The target is a bacterial polymerase nucleotidyl transferase domain-containing protein.

Target sequence: MVDESIVTVVRQYLQTLVERGIPVRYGVIFGSQASGHPNTWSDIDLLVVSPRFDYERRREDVNLLWHIAARTDSRIEPIAVGQRQFEEDDSSAIIEIARREGQKIPLAD

Starting nanobody, numbered sequentially along the chain: EVQLVESGGGLVQPGRSLTLSCAASGFTGEPKAEGWYRQAPGKQRELVAAIIPDRLEYADSVKGRFTISRDNAKNSIYLQMNSLRPEDTALYYCAREYVSRHYGNEQYWGQGTQVTVSS

Modelled complex:
Amino acid sequence: MVDESIVTVVRQYLQTLVERGIPVRYGVIFGSQASGHPNTWSDIDLLVVSPRFDYERRREDVNLLWHIAARTDSRIEPIAVGQRQFEEDDSSAIIEIARREGQKIPLAD
Amino acid sequence: EVQLVESGGGLVQPGRSLTLSCAASGFTGEPKAEGWYRQAPGKQRELVAAIIPDRLEYADSVKGRFTISRDNAKNSIYLQMNSLRPEDTALYYCAREYVSRHYGNEQYWGQGTQVTVSS
């Protein structure tokens, strides 16, 4: 179970991305925050899931993900992932682990 | 020029062991993930074992039998495969994933090494 303070800051981050024009469907927190024993300095490993990322990943989008991370909580390490990619990709250990053990963070509610 | 080179595959009898090696060269920085996948004929590629920050991950089908490890000095990862079964027969690939502030994520694959378990 991810700490509620981490969930709160991630939701804020994702909402900011939507306000800036990224059609985010949900985030997925994985890594030590999701399954380990995080400490104060642990990164927040986050998949940012959007159907836009199934079609193209522009440098501007990646830069925006990191820019907003730095302004929201610099521990956030965002990875842009397509929605179909998240559901079906067989070629990424990061995605497989996040799919199996990550905590989905919906934008609403 | 980046490169991942697998070795150590072969034909073995059920119950025996093999060690696969994957040597990496030309990369800069630490990967976000690295590990082993396998693909049997007619099947989808599946994750076997991975090293991510702060932990090791294994497919349920290999837990207790396979061990992934890393030698930073040799820039290599290994897969120790014990108690091999015919269903472990597959082409085994190593892979690295990098997270880049400028390009998102990048994946790199080796060419694979064949493991065949047959009596």

All structures and outcomes here are computed predictions, not laboratory measurements.

## Variant 1: H102E

H102E leaves predicted binding about the same, so the starting design remains the baseline, the best design so far. In CDR3, H102 only grazes target R59 and V62, and the glutamate makes no lasting contact at all. A negative charge near an arginine does not guarantee a salt bridge.

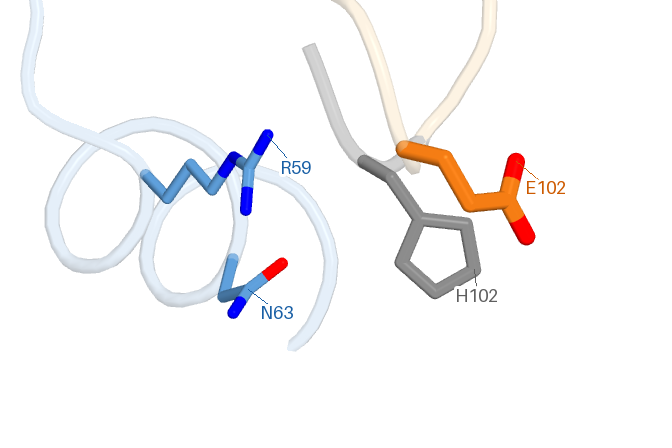
H102E beside target R59 and N63, with the old side chain gray, the new one orange and target residues blue. Only one of the repeated predictions is pictured each time, with dashes for its possible hydrogen bonds; some don't hold up in repeat predictions, and the text doesn't count them.

## Variant 2: E97N

E97N is predicted to diminish binding and is dropped. The CDR3 glutamate lies against target S92, A93 and I94, hydrogen bonding to S92 and to the backbone of A93 and I94. Asparagine keeps only the packing against I94. Shorter and neutral, it probably cannot replace a carboxylate at the start of a target helix, where backbone NH groups typically need acceptors.

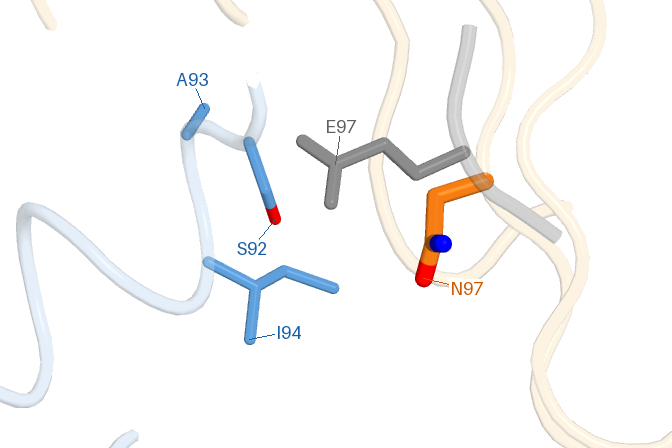
E97N with target S92, A93 and I94.

## Variant 3: Y103E+N105Y

Y103E+N105Y outperforms the baseline in silico, and both CDR3 mutations are carried forward. Where Y103 merely brushes target R59, E103 forms a salt bridge with it. Y105 rests on target I79 as the asparagine does, but offers that nonpolar side chain a broad ring. Binder V99 also gains packing against target W66. Either the charge pairing or the ring could explain the gain, since they arrive together.

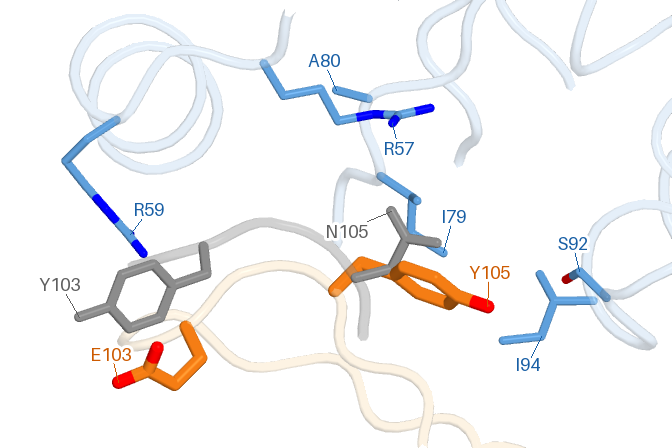
Y103E+N105Y among target R57, R59, I79, A80, S92 and I94.

## Variant 4: Y105T

With Y105T the modelled interaction gets weaker, so tyrosine stays. Threonine still touches target I79, but binder V99 loses its contact with target W66. That contact is missing with N105 too, which suggests that the large ring helps seat CDR3 on this hydrophobic patch. The contribution of binder E103 remains untested.

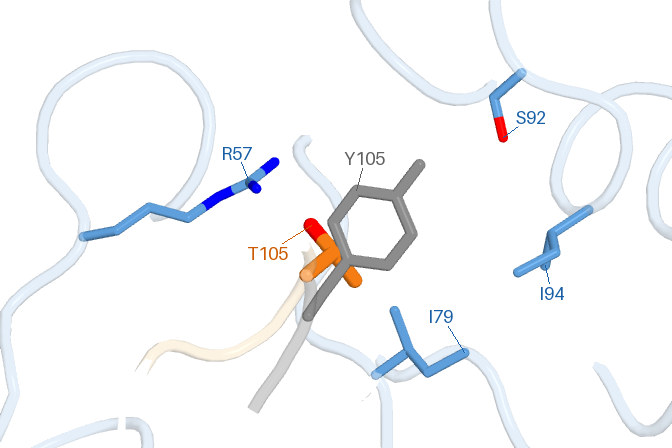
Y105T near target R57, I79, S92 and I94.

## Variant 5: D54N

D54N performs on a par with the baseline in silico and is not kept. In CDR2, D54 sits against target S32 and hydrogen bonds to its backbone, whereas asparagine hardly reaches it. Binder W109 also loses its packing against target S91. Neither loss appears to cost much.

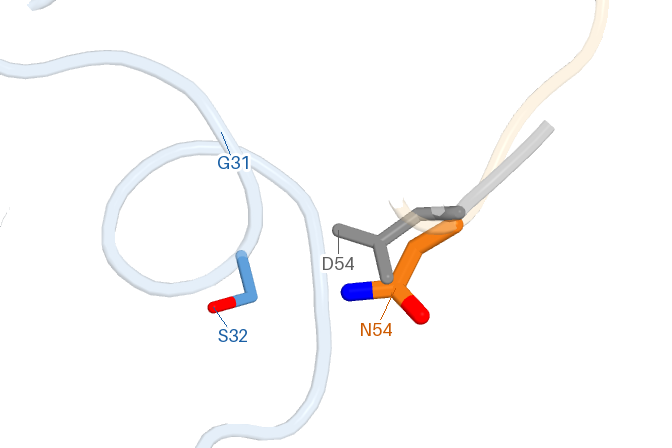
D54N next to target G31 and S32.

## Variant 6: E97F

E97F is predicted to diminish binding sharply and is rejected. The baseline glutamate hydrogen bonds to target S92 and the backbone of A93. With phenylalanine, the binder cannot be placed reliably, so there are no new contacts to interpret. A plausible cause is that a bulky ring without hydrogen bonding groups suits this polar site poorly.

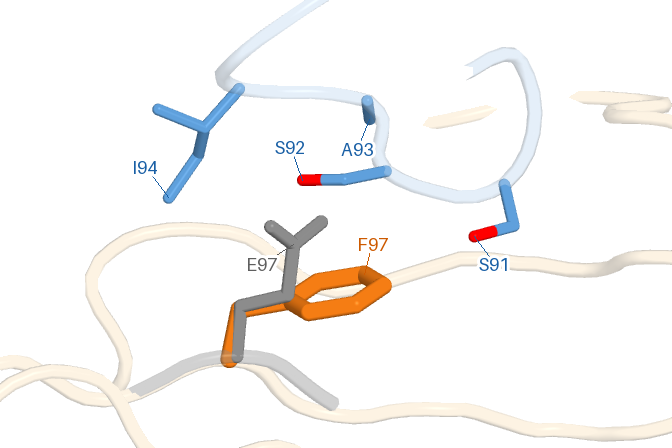
E97F with target S91, S92, A93 and I94.

## Variant 7: E97M

E97M underperforms in silico, and the baseline keeps its glutamate. Methionine lies against target I79 and I94 but gives up the hydrogen bonds to S92 and the A93 backbone. Binder K32 and L47 also lose contact with target I94 and E96, respectively. An amide, an aromatic ring and a flexible nonpolar chain all fall short here, pointing to the glutamate's hydrogen bonds as the feature that matters.

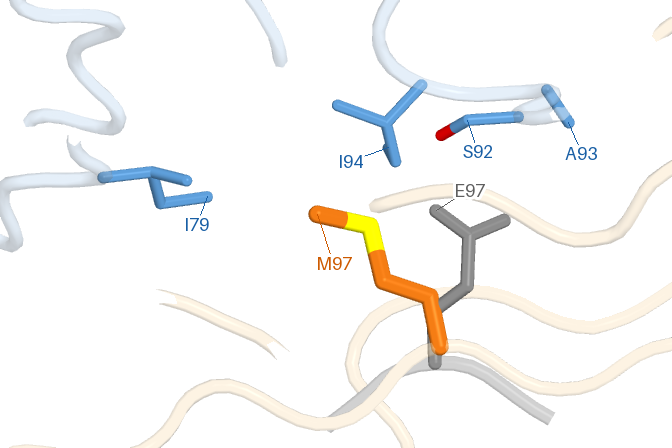
E97M beside target I79, S92, A93 and I94.

## Variant 8: R55N

R55N is predicted to boost binding and joins the baseline. The CDR2 arginine forms a salt bridge with target E101, which the asparagine only skims, so the local contacts do not explain the gain. Elsewhere, binder K32 now packs against target D45, and framework Y37 adds a hydrogen bond to the backbone of target S92. The smaller residue may let the rest of the binder settle more closely.

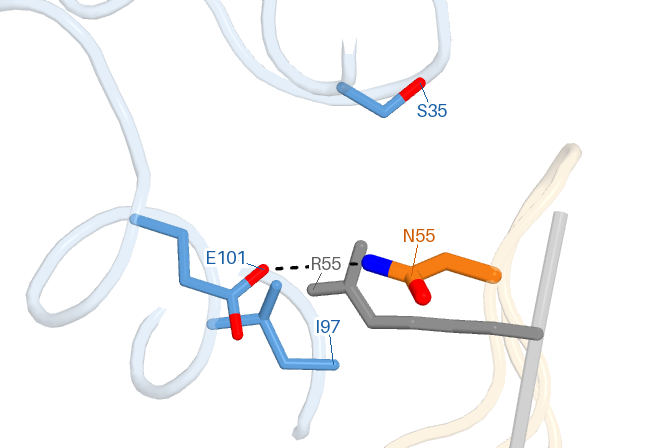
R55N near target S35, I97 and E101.

## Variant 9: A50M

The modelled interaction gets weaker with A50M, which is discarded. A50 in CDR2 lightly touches target A93 and I97. Methionine makes fuller contact with A93, but the packing of binder K32 against target D45 disappears, as does the bond from binder Y37 to the target S92 backbone. The extra bulk may push the surfaces slightly apart.

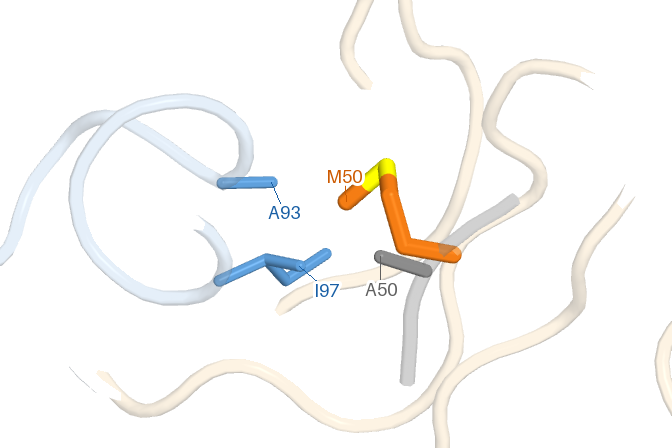
A50M facing target A93 and I97.

## Variant 10: N55D

N55D makes no appreciable difference to predicted binding, so N55 stays. A glancing contact with target E101 gives way to a close approach of like charges, with no evident penalty. Since aspartate matches asparagine, and asparagine beats arginine, pairing with E101 seems unimportant at this position. A short side chain may matter more.

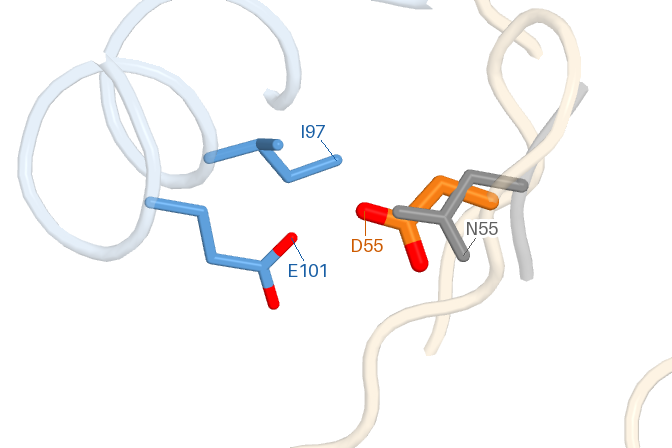
N55D with target I97 and E101.

## Variant 11: P53D+E97F

P53D+E97F underperforms by a wide margin in silico, and neither mutation is kept. P53 in CDR2 just skirts target G31, S32 and D45, while the aspartate puts a negative charge near D45. F97 lies against target S92, A93 and I94 without the glutamate's hydrogen bonds, and binder Q107 loses its bond to the target S91 backbone. E97F alone is very costly in variant 6, so it could account for the drop. Whether repulsion at D53 adds to it is unresolved.

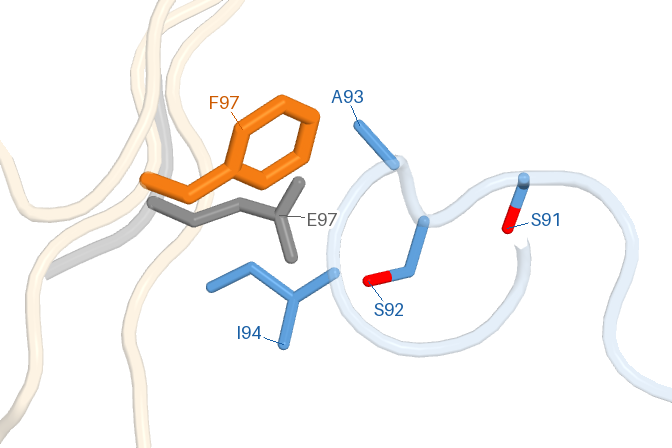
The E97F mutation with target S91, S92, A93 and I94.

## Variant 12: D54H

The modelled interaction holds steady with D54H, and the baseline is unchanged. Histidine preserves the packing against target S32 but loses the aspartate's hydrogen bond to it. Together with D54N, this suggests that position 54 needs neither that bond nor a negative charge.

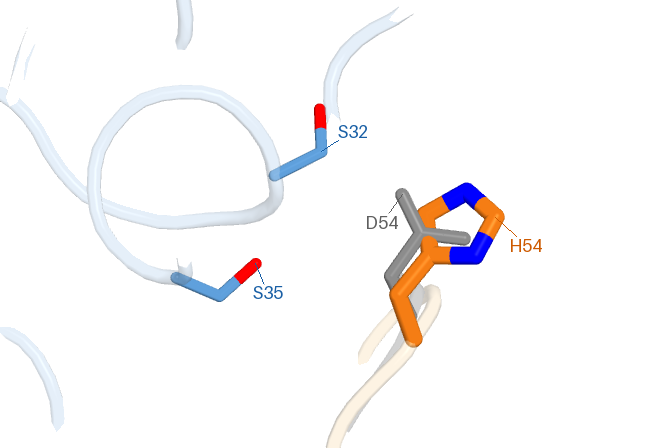
D54H beside target S32 and S35.

## Variant 13: K32E

K32E makes the modelled interaction far weaker and is rejected. The CDR1 lysine forms salt bridges with target D45 and E77 while lying against I94. Glutamate retains the I94 contact but breaks the bridges and brings like charge close to D45. Binder Y37, D54 and V99 lose contacts as well. Reversing the charge at this acidic patch probably unsettles the wider interface.

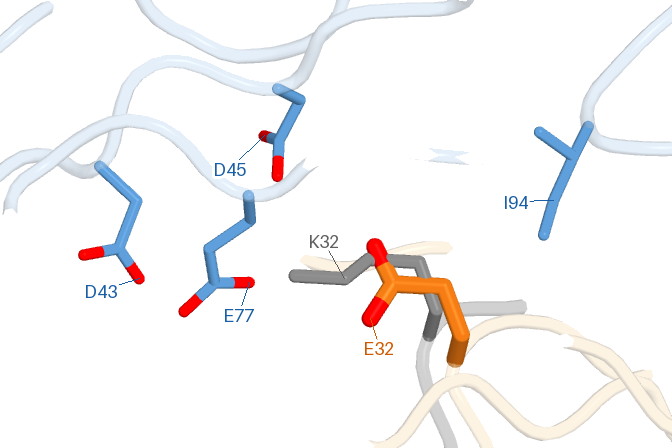
K32E among target D43, D45, E77 and I94.

## Variant 14: V99L

V99L is predicted to diminish binding greatly, so valine stays. In CDR3, V99 nestles against target W66 and I79. Leucine keeps both and also reaches E77, but binder K32 loses its packing against target D45, and binder Y37 its bond to the target S92 backbone. The same losses accompany A50M. The site seems to fit valine closely, so even a conservative enlargement may displace other parts of the binder.

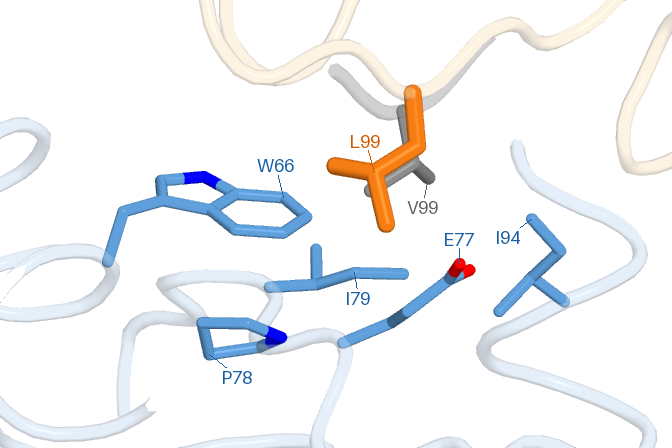
V99L with target W66, E77, P78, I79 and I94.

## Variant 15: Y58P+S100T

Y58P+S100T comes out level with the baseline in silico and is not carried forward. Proline removes a faint contact between CDR2 and target R100, while in CDR3 threonine grazes target W66 just as serine does. Binder I52 gains packing against target F30, and binder Y37, D54 and W109 lose contacts. The mutations may each be neutral, or their effects may cancel.

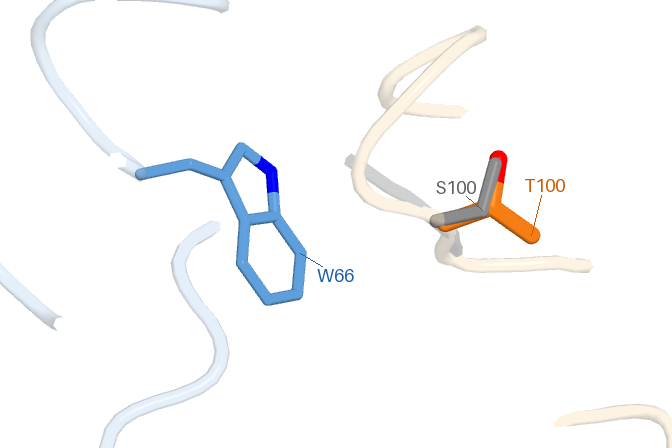
The S100T mutation next to target W66.

## Variant 16: L56P

With L56P the modelled interaction gets stronger, and the mutation is kept. Neither leucine nor proline at this CDR2 position makes a stable contact with the target, so the effect is presumably indirect. Binder I52 gains packing against target F30 and A93, and the backbone of binder S100 hydrogen bonds to target W66, although binder D54 loses its packing against target S32. Proline restricts the backbone and may hold CDR2 in a shape that presents I52 well.

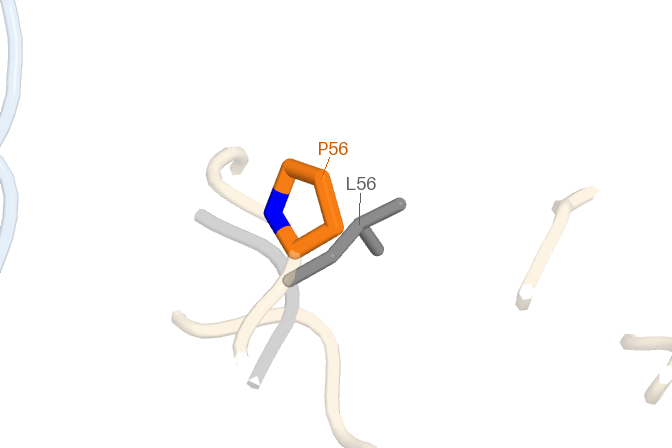
L56P, with no target residue close enough to be drawn.

## What this target wants

The best design carries R55N+L56P+Y103E+N105Y. It far outperforms the starting nanobody in silico, and its interface is predicted with confidence.

Final sequence: EVQLVESGGGLVQPGRSLTLSCAASGFTGEPKAEGWYRQAPGKQRELVAAIIPDNPEYADSVKGRFTISRDNAKNSIYLQMNSLRPEDTALYYCAREYVSRHEGYEQYWGQGTQVTVSS

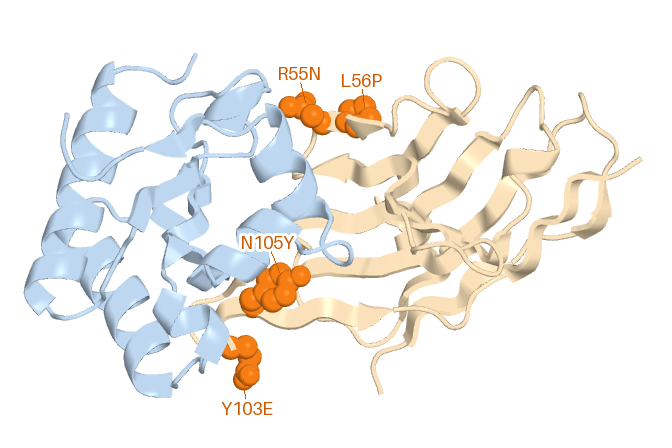
The final complex, with the target pale blue, the binder pale orange and side chains that differ from the start as orange spheres.

The predictions favor charged anchors at binder positions 32 and 97. Lysine at 32 meets the target's acidic D43, D45 and E77, and glutamate at 97 hydrogen bonds to target S92 and the backbone of A93 and I94. Binder A33, Y37, L47, Q107 and W109 also contact the target stretch from S91 to I97, and binder E57 pairs with target R100, though no variant tests these positions.

At target W66 and I79, the predictions favor a compact valine at binder position 99 and a large aromatic ring at 105. Glutamate at 103 comes with that ring, but its own value is uncertain, and its salt bridge to target R59 is not among the final contacts. In CDR2, a short polar residue at 55 and proline at 56 are preferred, while position 54 tolerates both replacements tried.

The changes to avoid, by these predictions, are reversing the charge at binder position 32, giving up the glutamate's hydrogen bonds at 97, shrinking 105, and adding bulk at 50 or 99, where a new local contact comes with losses elsewhere in the interface.